Designing an antibody against chinchilla chromosome X open reading frame 65

The target, chromosome X open reading frame 65 from Chinchilla lanigera: MFVFIKHGDNQQFLLNINCSVLLLMHYTRAKVGLRKRDIIDLCDEAGILKMFFMLKTPGEYASKFLTARNTYYVCKVERGAPGTRIENSYRAIVPLLKNPEPEVLDALRTQCEILERNRVKTLKIIEAKRVTTIESTVNLPVRSKSGRSDDHGPPPAPRKGLHFKTRVDFHGRRGHR

The starting antibody Fv: VH: QVQLVQSGAEVKKPGSSVKVSCKASGGTLRDSLVSWVRQAPGQGLEWMGWIFPVLDVTNYAQKFQGRVIITADESSNTAYMELNSLKSEDTAVYYCAKIELFNEEIYKSDDAPPKIIWGQGTMVTVSS VL: DIVLTQTPLSLPVSLGDQASISCRSSQSLVLSDGNNNLHWYLQKPGQSPKLLIYKASNRESGVPDRFSGSGSGTDFTLKISRVEAEDLGVYFCSQGLNGLPWTFGAGTKLELK

Predicted structure:
Amino acid sequence: MFVFIKHGDNQQFLLNINCSVLLLMHYTRAKVGLRKRDIIDLCDEAGILKMFFMLKTPGEYASKFLTARNTYYVCKVERGAPGTRIENSYRAIVPLLKNPEPEVLDALRTQCEILERNRVKTLKIIEAKRVTTIESTVNLPVRSKSGRSDDHGPPPAPRKGLHFKTRVDFHGRRGHR
Amino acid sequence: QVQLVQSGAEVKKPGSSVKVSCKASGGTLRDSLVSWVRQAPGQGLEWMGWIFPVLDVTNYAQKFQGRVIITADESSNTAYMELNSLKSEDTAVYYCAKIELFNEEIYKSDDAPPKIIWGQGTMVTVSS
Amino acid sequence: DIVLTQTPLSLPVSLGDQASISCRSSQSLVLSDGNNNLHWYLQKPGQSPKLLIYKASNRESGVPDRFSGSGSGTDFTLKISRVEAEDLGVYFCSQGLNGLPWTFGAGTKLELK
């Protein structure tokens, strides 16, 4: 079982999907000349991301998420500069294509904005919870521990249903041309 | 034709370490998955871990995490498995296996079998 | 990790007998394309394993037609219609070759009575 991966200037290779998502993603990095620490994903021809970079179970077979003989694009997930306050932000999701279709670029941009918005929303919920905990312990200054969630690191793996079943919802299509 | 040749048998004392080599000829290990599997006398096969040499990425079985180190040297086309803090229950034949997951000509067919090239095995005996 | 349970662990036979070996998986091995990702190997003394059956039911090239695999999901069977001397050895079922934890059944020793 295999899929087509398109990249660069009309280049492509076959990708074996009868393997774990973990191993498939490492092979893909090697094949397109990226490093093991580079954060990547795949998207379909409409630009809908598979969210492999946040998958909680990367040992799952890739064939659970990819359709044999379909075409996918490699996307690089760009985060904030290392060592800065924004190192965990989602800056861009860039397809490794010389001339990507505008619809794909728009879909990737929209998904990147949703990812960053959700990250910021999660941080605000954690901060509100931390403030509430501080207020409830004002009369008890000797609290032995306080829970704190880090504001960096990828969010949980995406739910496969919406991202794998409703491509039209992510295309932003206006109808026809 | 690809072949894997492993280093010779070893006799070790408890608490010591062993490093088994696996040299490929007739093909490269660079773009292949290289797995290590052991078999105690009269027992079944037990997966220890794998390396993907081109990116120097490893994955270890939970049982061996902290005791096994798998490496590869691209210039010599050789993979290595080092097992530390040996015990008598580590007495086994140790196999390397080159797994062809990414050769397009093999998996282009939907009916293609998995392609594995095994080393000949290395007997490691741990005794006092 | 996915556990594979083989039965029997020892199978004494006479030449010409039919042999049947069971492999049960702790989880379904059905892939999204309907294939079962279970493989059968024969290991002869002093040798590395040799692939016999892949994806539950497909014979590897050069494997005699007296070998057949069947089953789906969690229950799999390897059959030898007429055992020959060259068939003696240890049979393993296996899954997870492709970068998952690679797991094996305990093995079934096919031996002469």
């Amino acid at each position: 079982m295999f899929v087509f991966i398109k990249h660069g200037d009309n280049q492509q290779f076959l990708l074996n999907i009868n393997c774990s998502v973990l191993l498939l993603m490492h092979y893909t990095r090697a094949k397109v000349g990226l490093r093991k620490r580079d954060i990547i994903d795949l998207c379909d021809e409409a630009g809908i991301l598979k969210m492999f970079f946040m998958l909680k179970t990367p040992g799952e077979y890739a064939s659970k998420f990819l359709t044999a003989r379909n075409t996918y694009y490699v996307c690089k997930v760009e985060r904030g500069a290392p060592g800065t306050r924004i190192e965990n932000s989602y800056r861009a999701i860039v397809p490794l294509l010389k001339n990507p279709e505008p619809e794909v670029l728009d879909a990737l941009r929209t998904q990147c904005e949703i990812l960053e918005r959700n990250r910021v929303k999660t941080l605000k919920i954690i901060e509100a919870k931390r403030v509430t905990t501080i207020e409830s312990t004002v009369n008890l200054p000797v609290r032995s521990k306080s829970g704190r969630s880090d504001d960096h690191g990828p969010p949980p793996a995406p739910r496969k249903g919406l991202h794998f079943k409703t491509r039209v919802d992510f295309h932003g299509r206006r109808g026809h041309r | 034709q690809v072949q894997l040749v492993q280093s010779g048998a070893e006799v070790k004392k408890p608490g010591s370490s062993v490093k088994v080599s696996c040299k490929a000829s007739g093909g490269t290990l660079r773009d292949s998955l290289v797995s290590w599997v052991r078999q105690a006398p009269g027992q079944g096969l037990e997966w220890m871990g794998w390396i993907f040499p081109v990116l120097d990425v490893t994955n270890y079985a939970q049982k061996f995490q902290g005791r096994v180190i798998i490496t590869a040297d691209e210039s010599s086309n050789t993979a290595y498995m080092e097992l530390n803090s040996l015990k008598s229950e580590d007495t086994a034949v140790y196999y390397c296996a080159k797994i062809e997951l990414f050769n397009e000509e093999i998996y282009k067919s939907d009916d293609a079998p998995p392609k594995i090239i095994w080393g000949q095995g290395t007997m490691v005996t741990v005794s006092s | 990790d996915i556990v594979l349970t083989q039965t029997p662990l020892s199978l004494p036979v006479s030449l010409g007998d039919q042999a049947s070996i069971s492999c049960r998986s702790s989880q379904s091995l059905v892939l999204s394309d309907g294939n079962n990702n279970l493989h059968w190997y024969l290991q002869k003394p002093g040798q590395s394993p040799k692939l016999l059956i892949y994806k539950a039911s497909n014979r590897e090239s050069g494997v005699p037609d007296r070998f057949s695999g069947s089953g789906s999901g969690t229950d799999f069977t390897l059959k030898i219609s007429r055992v020959e001397a060259e068939d003696l050895g240890v049979y393993f079922c296996s899954q997870g070759l492709n970068g998952l934890p690679w797991t094996f059944g305990a093995g079934t020793k096919l031996e002469l009575k």

The site spans helical residues (Leu23, His26, Tyr27), strand residues (Phe2, Leu14, Asn16) and loops (Met1, Ser20, Lys36, Tyr61, Arg69). Antibody residues are marked heavy or light and numbered sequentially along each chain; unmarked residues are the target's. All structures and outcomes here are computed predictions about the interface, not measurements. Each variant is built from, and compared with, the best design so far.

Q: Say we engineer heavy Y107N and light L31M into the binder. Predicted gain, loss, or no real change in binding?

A: No real change, so neither is kept. Heavy Asn107 still touches Leu14 and Asn16 but loses the tyrosine's contacts with Phe2 and Leu15 and its hydrogen bond to the Leu14 backbone. Light Met31 still meets Tyr61. New contacts from heavy Phe102 and light Asn37 may compensate.

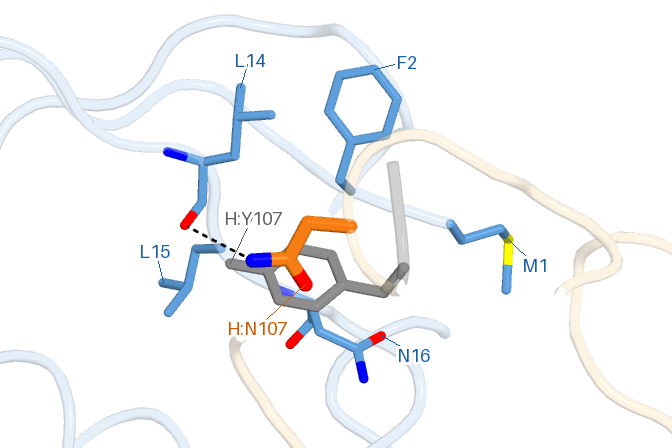
Heavy Y107N near Phe2, Leu14 and Asn16, with the old side chain gray, the new one orange and target residues blue. These views use one predicted model apiece and draw its polar contacts as dashes; the text counts only contacts that most of the models share.

Q: Do heavy F102L and light L100E do anything to predicted binding?

A: Yes, they weaken it greatly, leaving no reliable pose. Heavy Phe102 had lain against Leu23 and Tyr27, and light Leu100 against Ser20, Gly59 and Tyr61. Losing an aromatic ring or putting charge beside Tyr61 could each be costly.

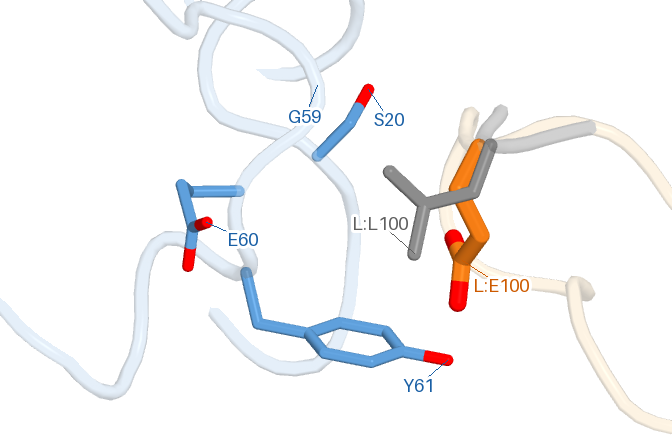
Light L100E near Ser20, Gly59 and Tyr61, overlaid on the earlier pose.

Q: Are heavy V54Y, light D33W and light L100I predicted to harm or help the complex?

A: They are very harmful, and the antibody cannot be placed with confidence. Large rings replace smaller side chains beside Ala30 and Met1, while isoleucine moves the branch point beside Tyr61. Crowding is plausible but unproven.

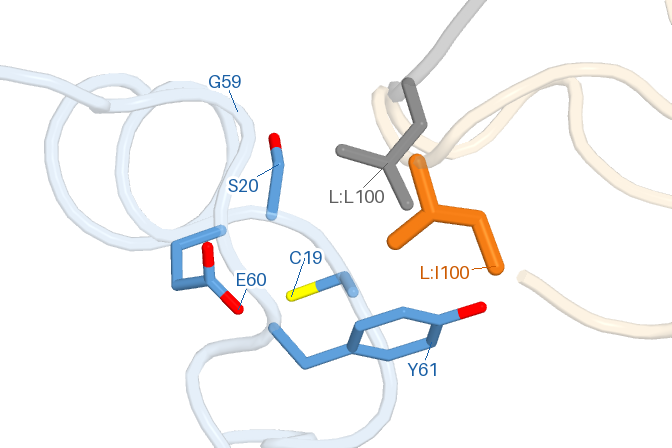
Light L100I near Ser20, Gly59 and Tyr61.

Q: Say we introduce heavy L55D, heavy Y107V and light N98H. Predicted gain, loss, or no change?

A: Gain, and all three are carried forward. Heavy Leu55 offered only nonpolar contact to His26, Ala30 and Lys36. Aspartate hydrogen-bonds to His26, forms a salt bridge with Arg29 and makes a backbone hydrogen bond to Lys36, so it seems suited to this basic patch.

Heavy Val107 keeps Phe2 and Asn16 but releases Leu14 and Leu15. Light His98 loses the hydrogen bond to the Asn18 backbone while preserving backbone pairing with Ser20. No single replacement can be credited.

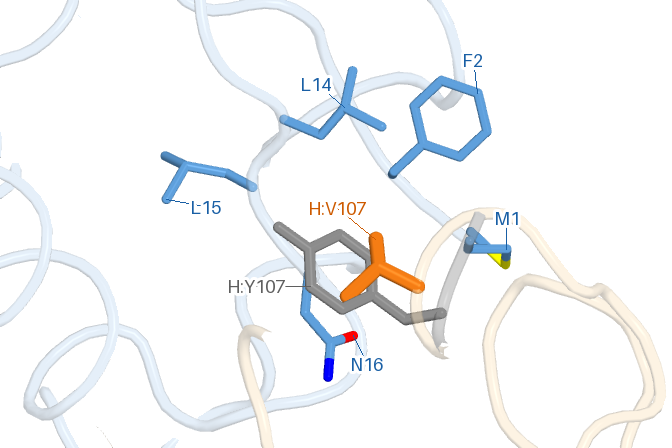
Heavy Y107V near Phe2, Leu14, Leu15 and Asn16.

Q: Do heavy F52I and light H98Y affect predicted binding?

A: Yes, they weaken it sharply, and no dependable pose emerges. Isoleucine removes the heavy Phe52 ring from Leu23, His26 and Tyr27, and tyrosine may be too large beside Asn18 and Cys19.

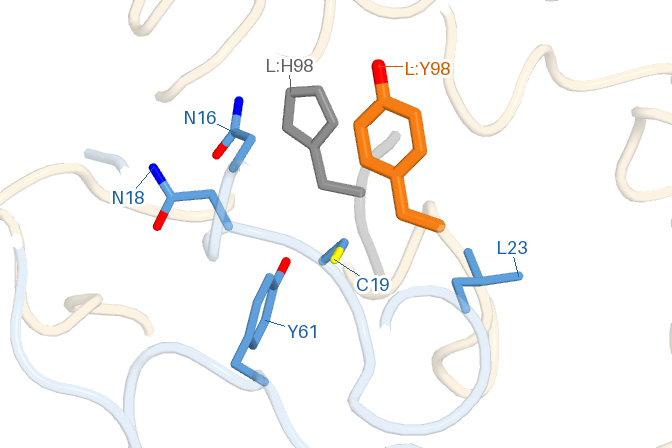
Light H98Y near Asn18, Cys19 and Tyr61.

Q: Are heavy F52H and heavy D110E harmful or helpful to the modelled complex?

A: Very harmful. Heavy Glu110 retains the Arg69 salt bridge, but heavy His52 loses His26. Nearby, heavy Trp50 leaves Leu23 and heavy Asp55 leaves Arg29. A smaller, more polar ring may fit this helix poorly.

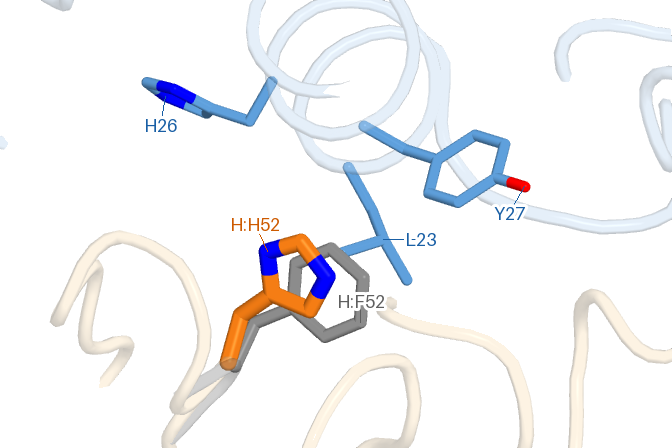
Heavy F52H near Leu23, His26 and Tyr27, with the old binder overlaid on the new pose.

Q: Say we make heavy D55T and light S32N. Predicted gain, loss, or no change?

A: Loss. Light Asn32 reproduces serine's hydrogen bond to the Ser63 backbone. Heavy Thr55, being uncharged, gives up the Arg29 salt bridge and also loses the His26 hydrogen bond, making it the likelier cause.

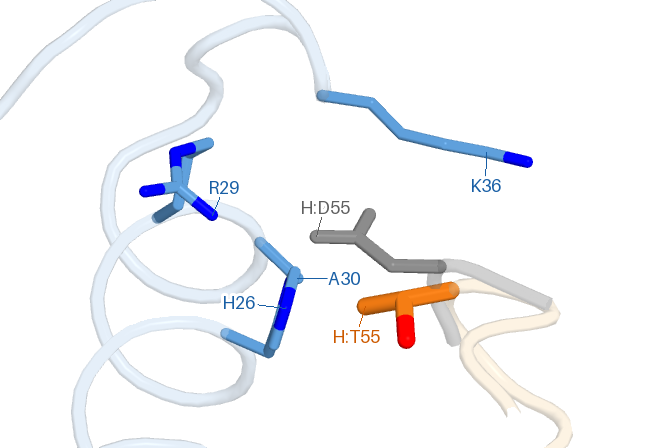
Heavy D55T near His26, Arg29 and Lys36.

Q: Do heavy D55E, light D33L and light G99V change predicted binding?

A: Yes, they weaken it severely, with no trustworthy placement. Glutamate lengthens the acid beside His26, and leucine removes a charge beside Met1. Light Gly99 had no steady contact, but valine may strain its loop.

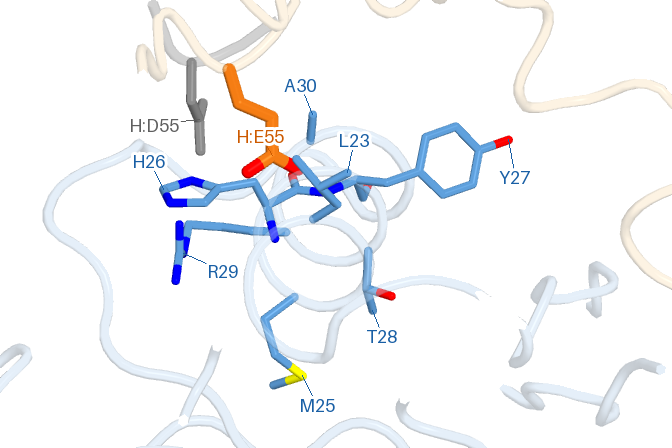
Heavy D55E near His26 and Arg29, overlaid on the earlier pose.

Q: Are heavy F102M, heavy V107Y and light G99L predicted to harm or help?

A: They are very harmful, and the pose becomes uncertain. Heavy Tyr107 was accommodated in the starting design, so suspicion falls more on enlarging light Gly99 or removing the heavy Phe102 ring from Asn16, Cys19, Leu23, Leu24 and Tyr27.

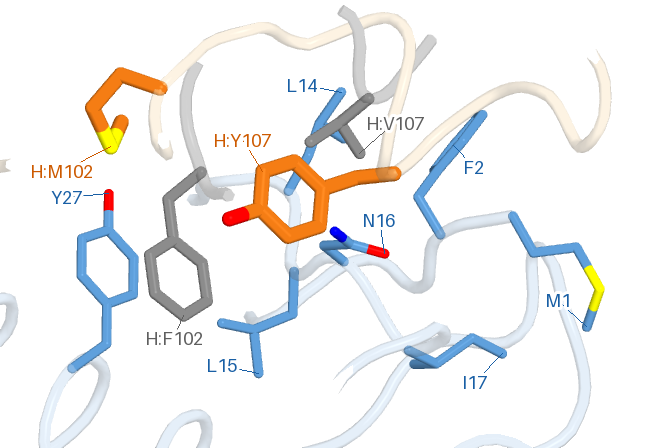
Heavy V107Y and F102M near Phe2, Asn16 and Tyr27, overlaid on the earlier pose.

Q: Say we combine heavy D55Y, heavy V107F and light L100F. Predicted gain, loss, or no change?

A: A large loss, without a credible pose. Rings are introduced near His26, Phe2 and Gly59, and the acid facing Arg29 disappears. Either added bulk or lost charge could be responsible.

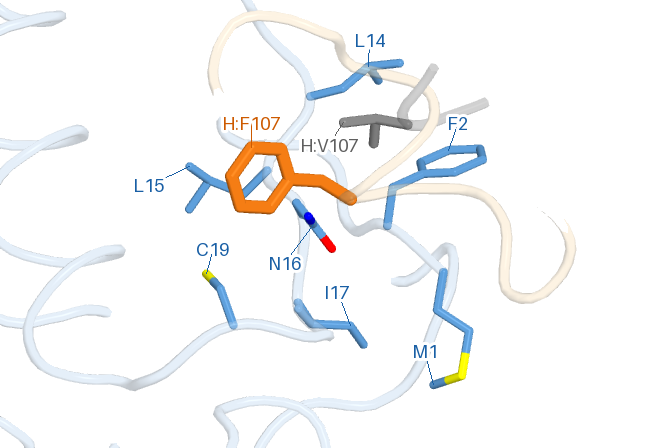
Heavy V107F near Phe2 and Asn16, overlaid on the earlier pose.

Q: Do heavy I106V and light S32G do anything to predicted binding?

A: Yes, they strengthen it, and both are carried forward. Heavy position 106 has no steady target contact before or after. Light Gly32 gives up the hydrogen bond to the Ser63 backbone and only grazes that residue, while light Leu31 gains Met1. The contacts explain little, though glycine may let the loop settle differently.

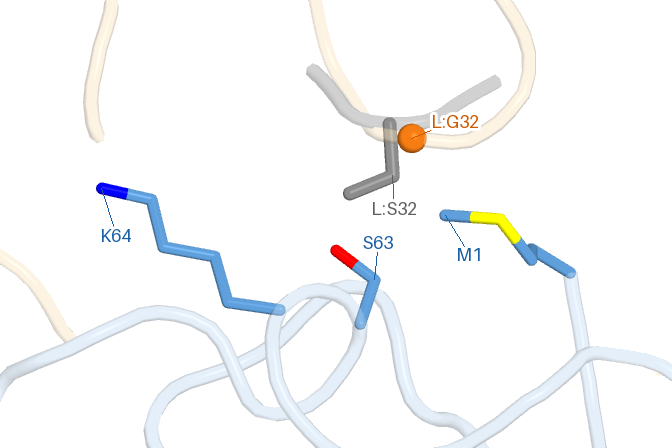
Light S32G near Met1, Ser63 and Lys64.

Q: Are heavy F52M, heavy D110Y and light D33G harmful or helpful to the modelled complex?

A: Very harmful, with no convincing pose. Together they remove the ring against Leu23, His26 and Tyr27, the acid paired with Arg69, and a side chain touching Met1. Their shares cannot be separated.

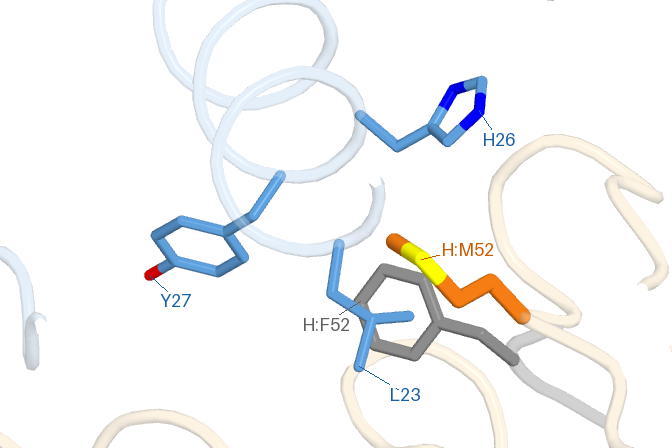
Heavy F52M near Leu23, His26 and Tyr27.

Q: Say we introduce heavy D110G, light L31D and light L97D. Predicted gain, loss, or no change?

A: A large loss. Heavy Gly110 forfeits the Arg69 salt bridge and the hydrogen bond to the Met1 backbone. Light Asp31 keeps Tyr61 but loses Met1, which probably prefers a nonpolar neighbour. Light position 97 makes no steady contact either way.

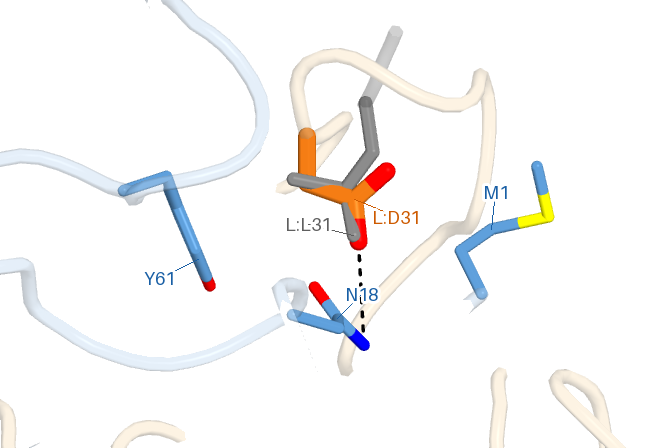
Light L31D near Met1, Asn18 and Tyr61.

Q: Do heavy D55E, heavy F102M and heavy K108I affect predicted binding?

A: Yes, they weaken it greatly. Heavy Met102 keeps only Asn16, abandoning Leu15, Cys19, Leu24 and Tyr27, and heavy Leu101 loses its backbone hydrogen bond to Asn16. Heavy Ile108 just brushes Phe2 and Leu14, whereas lysine rested against Leu14. Heavy Glu55 reaches Arg29, which the aspartate no longer does, but loses its backbone bond to Lys36. That salt bridge apparently cannot offset the losses.

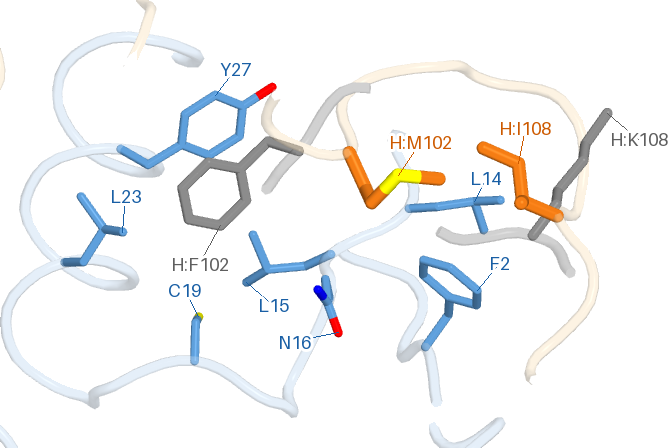
Heavy F102M and K108I near Leu14, Asn16 and Tyr27.

Q: Are heavy D31L, light H98I and light L100F predicted to harm or help?

A: They are harmful. Heavy Leu31 still meets Tyr27, and light Phe100 spreads beyond Tyr61 to Cys19, Ser20, Gly59 and Glu60. However, light Ile98 loses backbone pairing with Ser20, heavy Phe102 leaves Leu24, and light Leu31 leaves Met1. Wider contact at one position need not improve the whole fit.

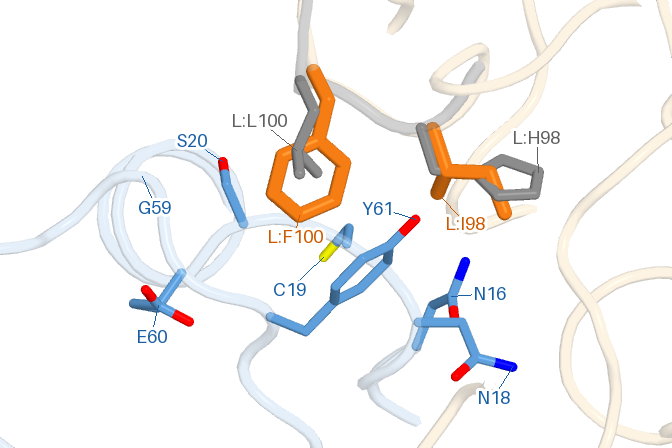
Light H98I and L100F near Asn18, Ser20 and Tyr61.

Q: Say we make heavy D110G and light D33N. Predicted gain, loss, or no change?

A: A large loss. Light Asn33 still touches Met1, though light Leu31 no longer does. Heavy Gly110 bonds to Met1 through its backbone but cannot pair with Arg69. The missing salt bridge is a plausible cause, although both replacements remove negative charge.

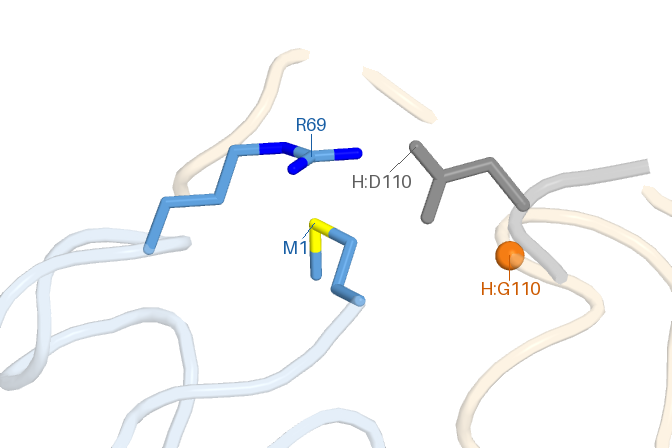
Heavy D110G near Met1 and Arg69.

Q: Do light D33N and light G99R change predicted binding?

A: Yes, they weaken it drastically, leaving the placement unresolved. Asparagine neutralizes the acid beside Met1, and arginine puts a long, charged side chain where glycine only skimmed Ser20 and Leu23, perhaps crowding them.

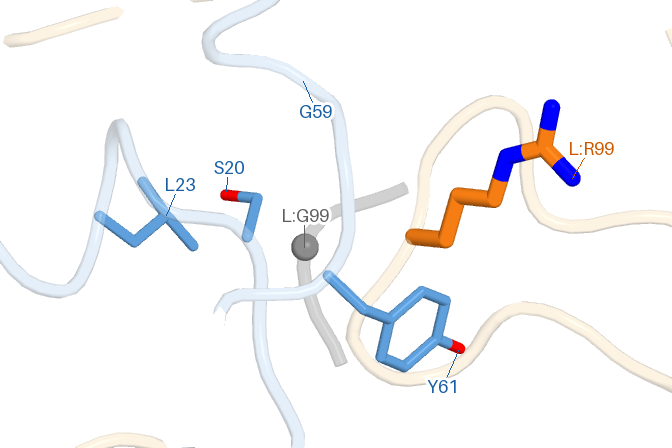
Light G99R near Ser20, Leu23 and Tyr61, overlaid on the earlier pose.

The best design overall carries heavy L55D, I106V and Y107V with light S32G and N98H. It is predicted to bind far better than the start, with moderate confidence in the modelled interface.

Its sequence: VH: QVQLVQSGAEVKKPGSSVKVSCKASGGTLRDSLVSWVRQAPGQGLEWMGWIFPVDDVTNYAQKFQGRVIITADESSNTAYMELNSLKSEDTAVYYCAKIELFNEEVVKSDDAPPKIIWGQGTMVTVSS VL: DIVLTQTPLSLPVSLGDQASISCRSSQSLVLGDGNNNLHWYLQKPGQSPKLLIYKASNRESGVPDRFSGSGSGTDFTLKISRVEAEDLGVYFCSQGLHGLPWTFGAGTKLELK

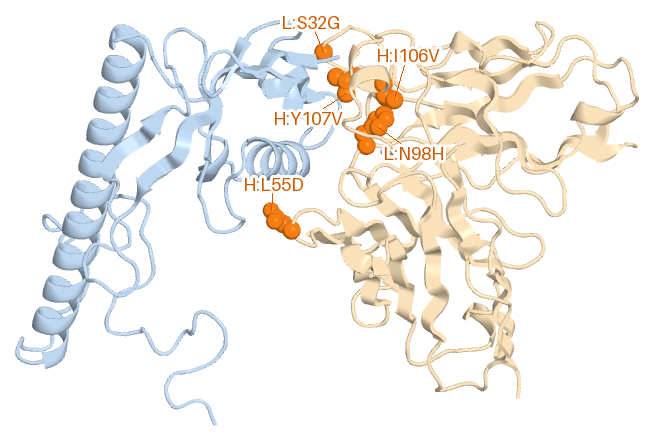
The final complex, with the target pale blue, the binder pale orange and side chains changed from the start as orange spheres.

For this target, the predictions favor phenylalanine at heavy 52, against Leu23, His26 and Tyr27, and at heavy 102, between Leu15, Cys19, Leu24 and Tyr27. They favor aspartate at heavy 55, beside His26 and Lys36, and at heavy 110, paired with Arg69. Heavy 107 needs no ring, as valine serves beside Phe2 and Asn16.

On the light chain, they favor leucines at 31 and 100 against Tyr61, glycine at 32, aspartate at 33 beside Met1, and histidine at 98 with its backbone paired to Ser20. They argue against replacing either phenylalanine, removing those acids or enlarging light Gly99. Because every variant combines replacements, each of these preferences remains an inference.